Designing a minibinder against the bacterial ribonuclease VapC

Target sequence: MKYVLDTNACIRILKGDAPSMLRKIVCVSTDNVIIPAIVRFELYYGAYKRSRSAETLNKLNDFLETFEHADMDSRVGEIAGKLRADLERKGQPVGPYDLLIGATAISLGCILITHNKREFSRIDNLVVEDWEE

Starting binder, 80 residues: MKSETEYVQEVLEALLEGLSDSDNEEKIVDYVKEVNKDIAEEDPDFPAFTEEEIRKMIKFFKNDKARKFIANLAKDYIDQ

The two are predicted to dock like this:
């Protein structure tokens, strides 16, 4: 079973104040946890915006090196493009970064871990779990 | 009464210390089972780690990067 983490899930784990997140993540093989490039972008943006300390960056790098990454490729781009068009036609747009995260999970056949099931449930063919329920 | 946060933190700290000797898996399992037994006497419905979960965590902590990541979180928990 493979999982994609959204940005907020990663932030919750990094803060260390969500026992349900910690419980779940320490019970999964690190090879089965994937942090997409878009999520990595958002995490680094947050780190550089708030702090440039070596401690903050080292903590983030240790987290990111623990788990797998997924680059955005043309397959993700095609899936995301179709999803965006379909969702706009339905009048149910999703934020562009969340859309790309969802498309990555679909492309890899992974379960998306998010606390925002309401937004992500709008995306067809996306399996979603909330580790904070 | 022990909170779930305190319990998770206690177990993670025990794994960090116990896995400095990587051949002690059964000793770690037995330790956490004793912690769980003590908790169950006070609160039988407490969501303690199962043996299956304990063994998954031991596998997780054998990864040096994962152990370092958790150790940094444990410091932040204690230091607030």

The site on VapC is mostly helical. The target's Ile13, Leu14, Leu22, Val26, Phe63 and Phe67 offer a hydrophobic surface, accompanied by its basic Arg23 and Lys59 and its acidic Glu55, Asp62 and Glu65. The binder meets it with helices 1, 3 and 4 and the loops flanking helix 3.

All structures and binding effects here come from computer modelling, not measurement. Each mutant is made from the best design so far. Substitutions are always in the binder, and residues belong to the binder unless identified as the target's.

What happens when the starting design takes P47E and Y77H? Predicted affinity rises, and this mutant becomes the best design so far. In the loop before helix 3, Glu47 keeps proline's backbone hydrogen bond to target Arg23. In helix 4, His77 makes no steady contact, giving up tyrosine's hold on target Gly16, Asp17 and Leu22. Meanwhile, Glu4 gains a salt bridge to target Arg23. Extra negative charge near that arginine may help, but neither substitution can be credited alone.

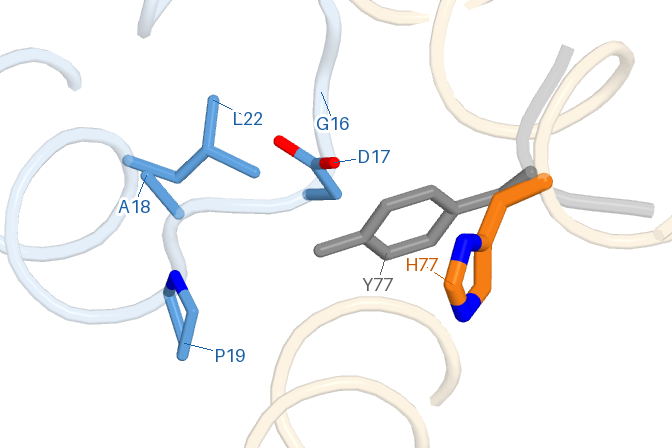
Y77H beside target Gly16, Asp17 and Leu22, with the old side chain in gray, the new one in orange and target residues in blue. Dashes in these pictures mark polar contacts in a single prediction; the text follows the consensus of the predictions, so the two can differ.

How does the binder respond to three loop substitutions, E47Q, F49Y and N63D? Its predicted affinity falls, so none is kept. Tyr49 still lies against target Arg23, adds a hydrogen bond to its backbone and reaches target Cys27. Asp63 retains the hydrogen bond to target Thr30 but loses the packing against it. Gln47 preserves its backbone bond while removing a negative charge near target Arg23, and Glu4 loses its salt bridge there. These losses may outweigh what tyrosine adds.

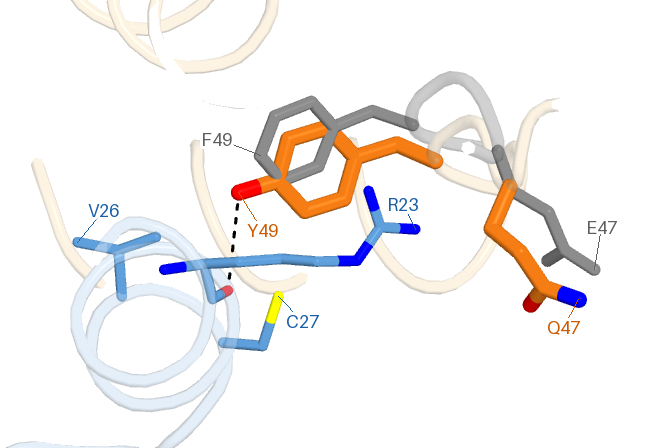
F49Y and E47Q with target Arg23, Val26 and Cys27.

What if F49Y comes with A48T and N72Q? Predicted affinity falls again, and the mutant is set aside. Tyr49 makes the same added contacts, and Thr48 forms a backbone hydrogen bond to target Arg23, which alanine only grazes. Position 72 stays at the fringe of the interface. Both Glu4 and Glu53 lose their salt bridges to target Arg23, suggesting that new hydrogen bonds here do not make up for lost charge pairing.

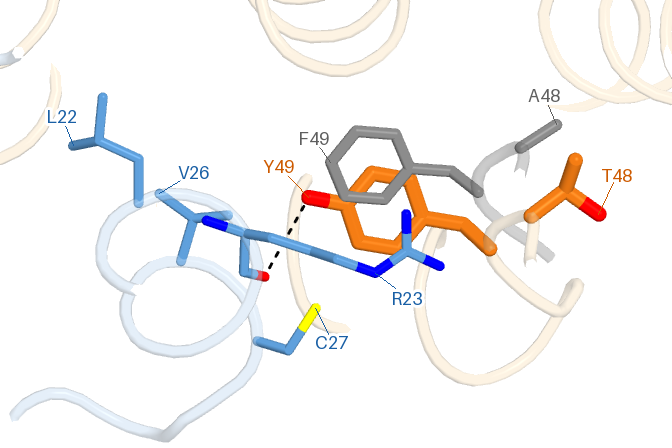
F49Y and A48T near target Leu22, Arg23, Val26 and Cys27.

What do E4K in helix 1 and F69H in helix 4 do together? Predicted affinity falls sharply, and both are dropped. Lys4 still touches target Pro19, but replaces the salt bridge to target Arg23 with a like charge. His69 stays against target Phe63 while losing phenylalanine's contact with target Ile13. Either the charge reversal or the smaller, more polar ring on a hydrophobic surface could be responsible.

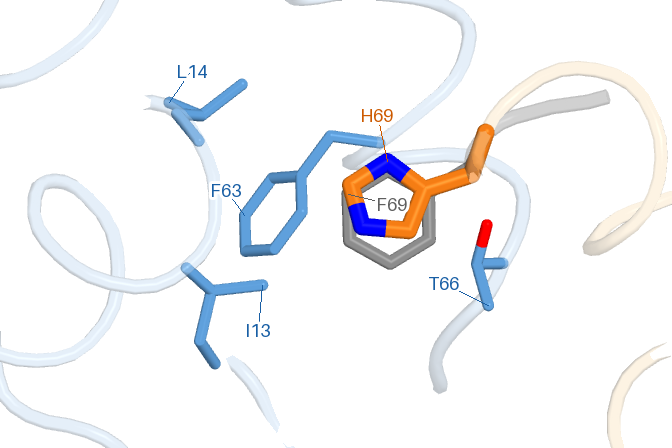
F69H among target Ile13, Leu14, Phe63 and Thr66.

And when E4K is paired with A66S? The fall in predicted affinity is again large, leaving the best design so far unchanged. Ser66 in helix 4, like alanine, only brushes target Thr30 and Thr66. Lys4 once more forfeits the salt bridge to target Arg23. Being common to both mutants, the charge reversal is the likeliest cause, although neither tests it alone.

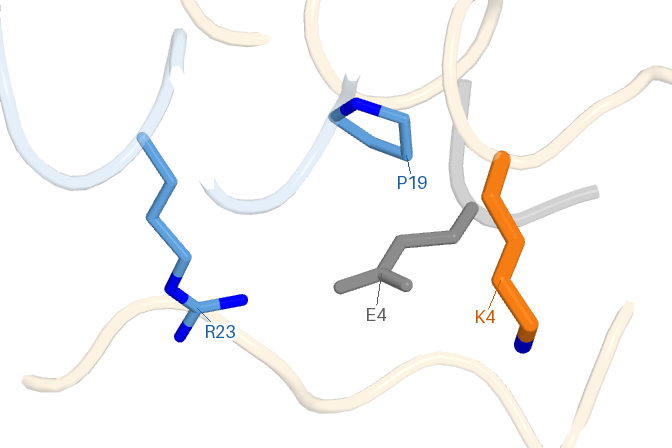
E4K beside target Pro19 and Arg23.

What follows from K56R and A66V? Predicted affinity falls steeply, and neither is retained. Arg56 in helix 3 has only a glancing contact with target Cys27, where lysine rests against it, and Val66 gains nothing over alanine. Nearby, Phe60 leaves target Phe67, Asn63 loses its hydrogen bond to target Thr30, and Lys65 its backbone bond to target Thr66. Branched valine, less suited to a helix than alanine, may disturb this region, though arginine could contribute.

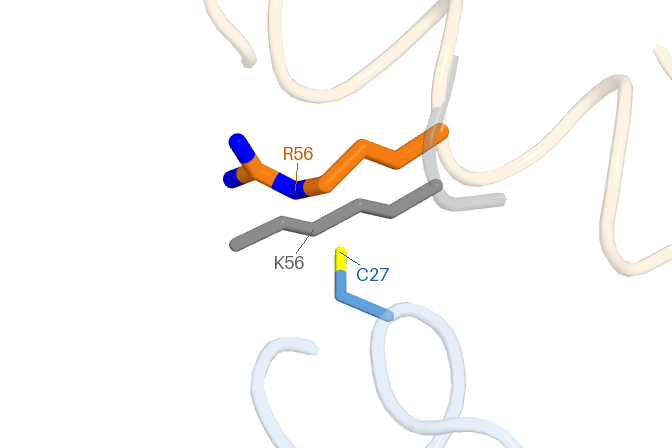
K56R next to target Cys27.

How does a mutant with K59N and K65A fare? Predicted affinity rises, and both substitutions are carried forward. Asn59 in helix 3 just reaches target Ser29, where lysine has no steady contact. Ala65 in helix 4 gives up a salt bridge to target Glu65 but keeps its packing and its backbone bond to target Thr66. Lys68 also loses a salt bridge. In exchange, Phe60 extends to target Ile25 and Thr66, and Asn63 bonds to the backbone of target Thr66. A closer fit here may be worth more than those charge pairs.

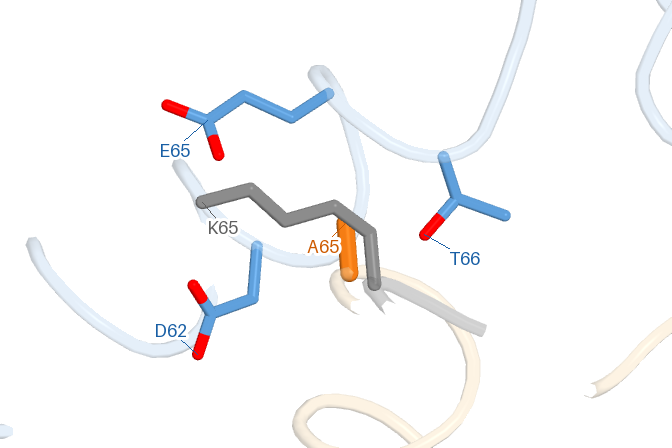
K65A with target Asp62, Glu65 and Thr66.

What is the effect of combining Q9L, K68R and D76E? Predicted affinity rises greatly, making this the best design so far. In helix 1, Leu9 trades glutamine's hydrogen bond to the backbone of target Gly16 for hydrophobic contact with target Leu22, and Thr5 takes over the bond. In helix 4, Arg68 forms salt bridges with target Asp62 and Glu65, where lysine only leans on the aspartate. Glu76 keeps the salt bridge to target Lys59 and adds packing, though it remains near the like charge of target Glu55. Leucine's nonpolar surface and the greater reach of the two charged groups plausibly all help, but their shares cannot be separated.

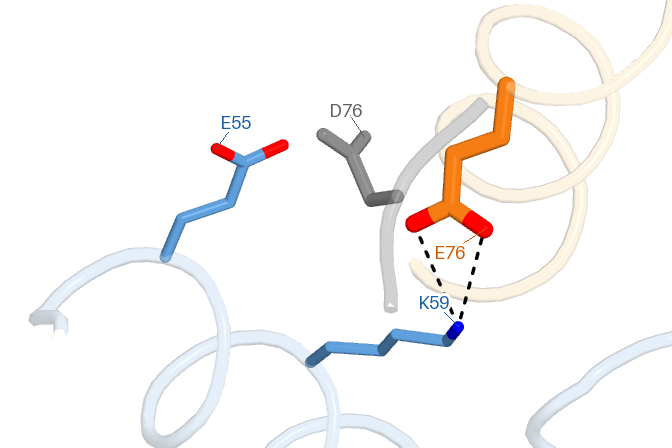
D76E near target Glu55 and Lys59, with the old binder laid onto the new pose.

What comes of the aromatic substitutions F49Y, E53Y and L73F? Predicted affinity falls heavily, and the mutant is discarded. Beforehand, Phe49 rests on target Arg23, Glu53 on target Cys27, and Leu73 on target Gly16 and Leu22. The mutant cannot be placed reliably on the target, so no new contacts are available to explain the result. Crowding by the larger rings is only a possibility.

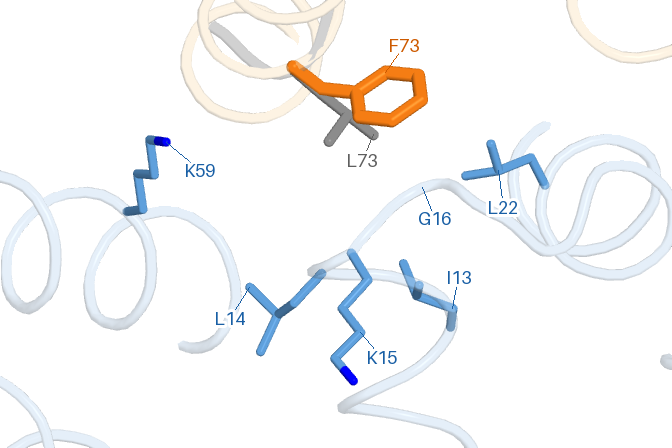
L73F amid target Ile13, Leu14, Gly16, Leu22 and Lys59.

Where do L9R, E53N and F60V lead? They bring a large fall in predicted affinity and are not kept. The modelled binding arrangement is again too uncertain to interpret. Judging from the old contacts, arginine puts a charge where Leu9 meets target Leu22, and asparagine shortens the side chain beside target Cys27. Valine is probably too small to replace Phe60 of helix 3 across target Ile25, Val26, Thr30, Thr66 and Phe67.

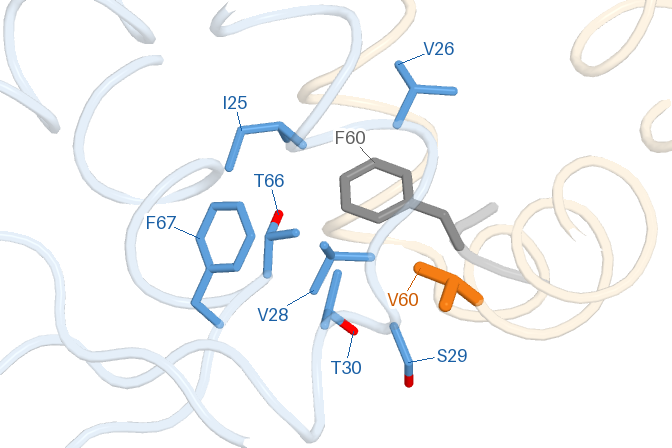
F60V with target Ile25, Val26, Thr30, Thr66 and Phe67.

What do V8I and N72H bring? Predicted affinity stays about the same, so the best design so far stands. Ile8 in helix 1 adds target Pro19 and Leu22 to valine's contact with target Arg23. His72 in helix 4 lies against target Asn58, Lys59 and Asp62 and hydrogen-bonds to the last, whereas asparagine hardly engages. Leu73, however, loses target Gly16 and Leu22, which may cancel the gains.

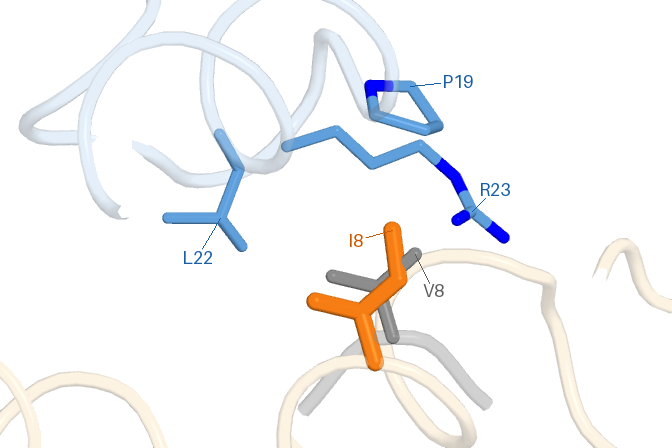
V8I beside target Pro19, Leu22 and Arg23.

How does N72H do alongside A74I? Predicted affinity is essentially unchanged, and neither is adopted. His72 makes the same new contacts, while position 74 has no lasting contact as either alanine or isoleucine. Leu73 again parts from target Leu22. Across both mutants, the added contacts of His72 come with no net predicted benefit.

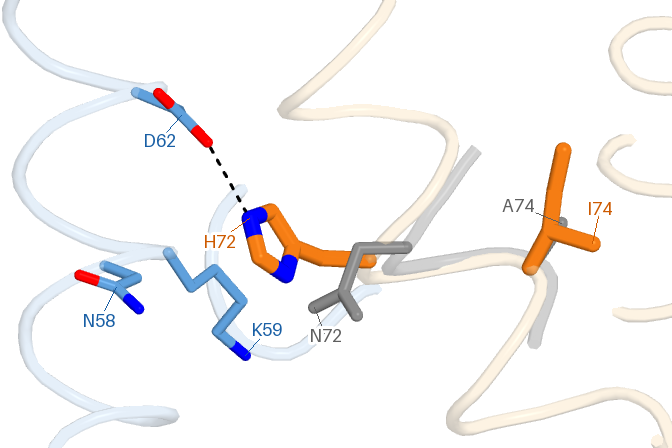
N72H and A74I with target Asn58, Lys59 and Asp62.

What about L16I in helix 1 with D30N in helix 2? Predicted affinity holds roughly level, and the pair is left out. Neither position steadily touches the target before or after, which fits a neutral result for such conservative changes. Elsewhere, Phe61 gains contact with target Val26 and Asn63 loses its hydrogen bond to target Thr30.

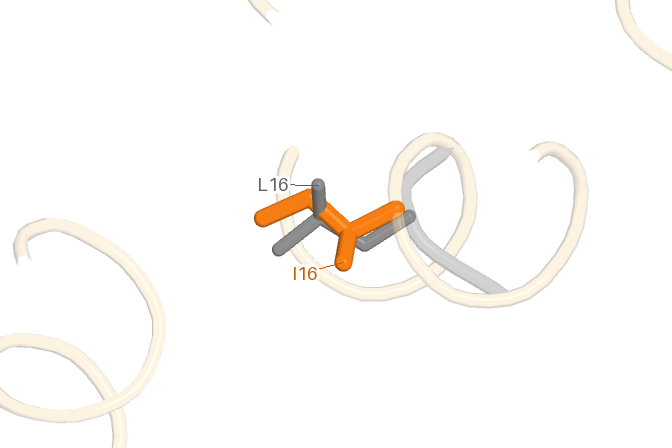
L16I, with no target residue close enough to be drawn.

What results from pairing V8I with A48P? There is little change in predicted affinity, so the best design so far remains. Ile8 reaches target Pro19 and Leu22, this time at the expense of target Arg23. In the loop, Pro48 merely skims that arginine, where alanine has no steady contact. The mutant seems to exchange contacts of similar worth.

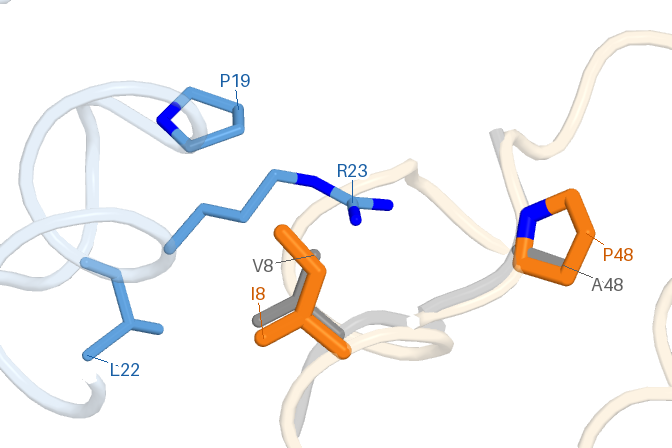
V8I and A48P near target Pro19, Leu22 and Arg23.

How do F61G and N63S affect the design? Predicted affinity falls, and both are rejected. Asn63, in the loop between helices 3 and 4, nestles against target Thr30 and Thr66 and hydrogen-bonds to both; the shorter serine holds neither. Phe61 has only marginal contact with target Val26, but glycine removes it and may loosen helix 3. Lost loop bonds and added flexibility are both plausible causes.

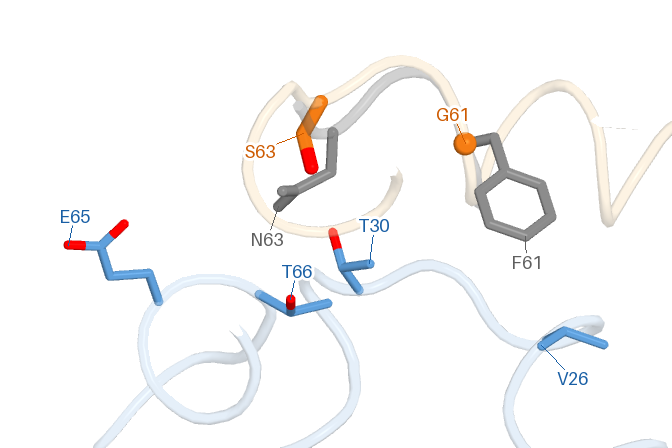
N63S and F61G with target Val26, Thr30, Glu65 and Thr66.

What happens with L12V and E53R? Predicted affinity falls, so the mutant goes no further. In helix 1, Val12 no longer reaches target Val26 as leucine does, and nearby Leu9 loses target Leu22. Arg53 preserves the contact with target Cys27 but brings positive charge toward target Arg23. Thinner hydrophobic packing, repulsion or both could account for the loss.

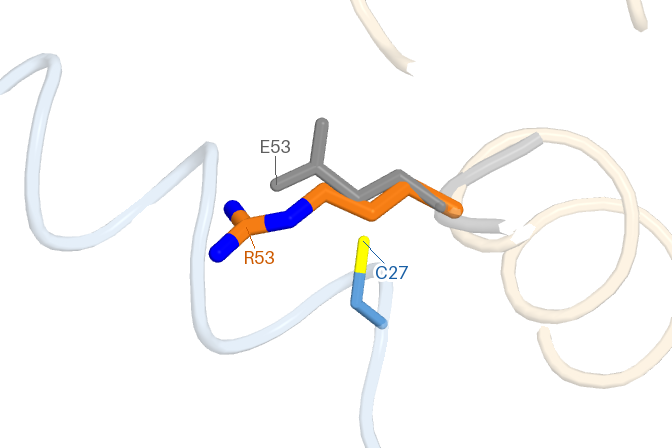
E53R beside target Cys27.

And if the substitutions are L12M and R68W? This mutant also falls in predicted affinity and is not retained. Met12 keeps target Val26 and adds target Leu22, but Trp68 makes no steady contact, abandoning arginine's salt bridges to target Asp62 and Glu65. Losing the partner for that acidic pair is the simplest explanation, although contacts around target Arg23 also rearrange and methionine may play a part.

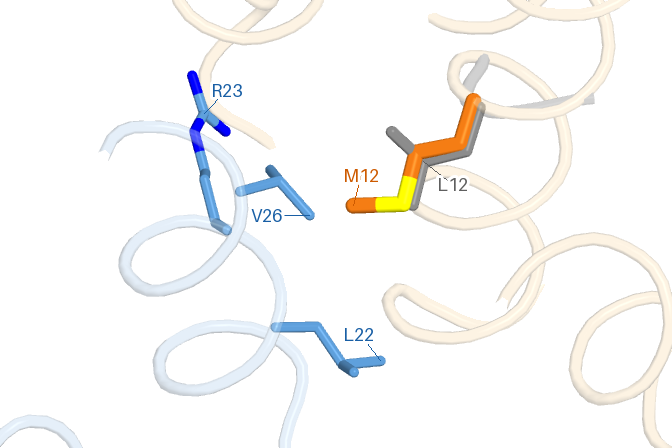
L12M with target Leu22, Arg23 and Val26.

What do F60I and L73H produce? Predicted affinity falls a long way, and neither is kept. Ile60 touches target Cys27, Val28 and Ser29 instead of the broad surface that phenylalanine covers. His73 hydrogen-bonds to the backbone of target Ile13 but gives up leucine's packing against target Gly16 and Leu22. Helix 1 loses contacts too, suggesting that the binder shifts when these two hydrophobic supports change.

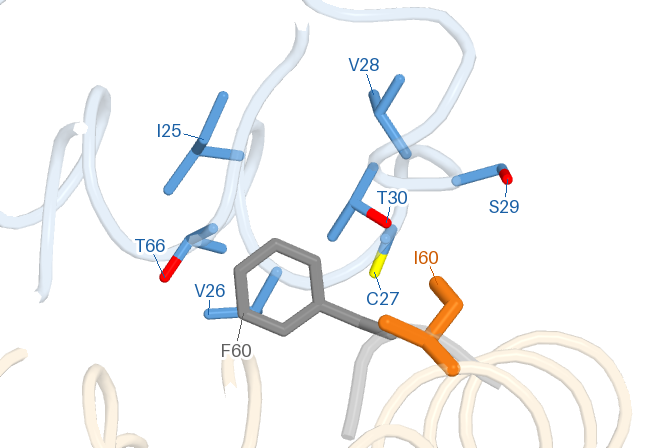
F60I among target Ile25, Val26, Cys27, Val28, Ser29, Thr30 and Thr66.

The best design overall carries Q9L, P47E, K59N, K65A, K68R, D76E and Y77H. Its predicted affinity is far above that of the start, and its interface is modelled with confidence.

Final binder sequence: MKSETEYVLEVLEALLEGLSDSDNEEKIVDYVKEVNKDIAEEDPDFEAFTEEEIRKMINFFKNDAARRFIANLAKEHIDQ

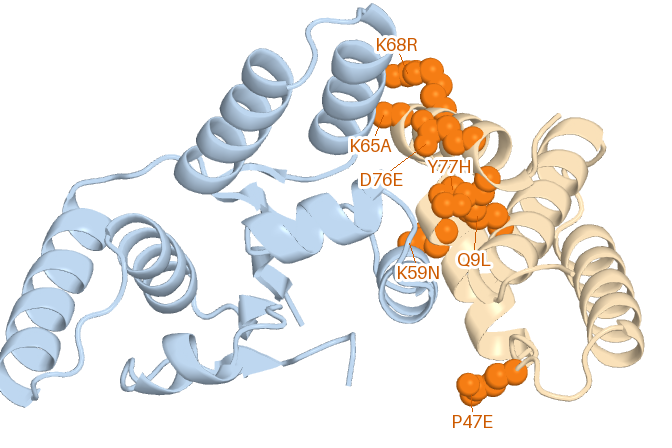
The final complex, with the target in pale blue, the binder in pale orange and side chains that differ from the start as orange spheres.

For this target, the predictions favor a hydrophobic center with matched charges around it, though each position's role is inferred from combined substitutions. The center calls for large nonpolar rings: Phe60 over target Ile25, Val26 and Phe67, and Phe69 over target Ile13, Leu14 and Phe63. Leucines at 9, 12 and 73 extend the cover across target Leu22 and Val26.

Around that center, the predictions favor acidic Glu4 and Glu47, together with Phe49, near target Arg23, Arg68 for target Asp62 and Glu65, and Glu76 for target Lys59. Asn63 supplies hydrogen bonds to target Thr30 and Thr66, with small alanines at 65 and 66 beside it. The predictions argue against positive charge near target Arg23, smaller or more polar side chains in the center, and removing the charge at 68. Tyrosine at 49 appears only in mutants whose predicted affinity falls, and extra contacts at 8 and 72 bring no predicted gain in mutants that lose other contacts in exchange.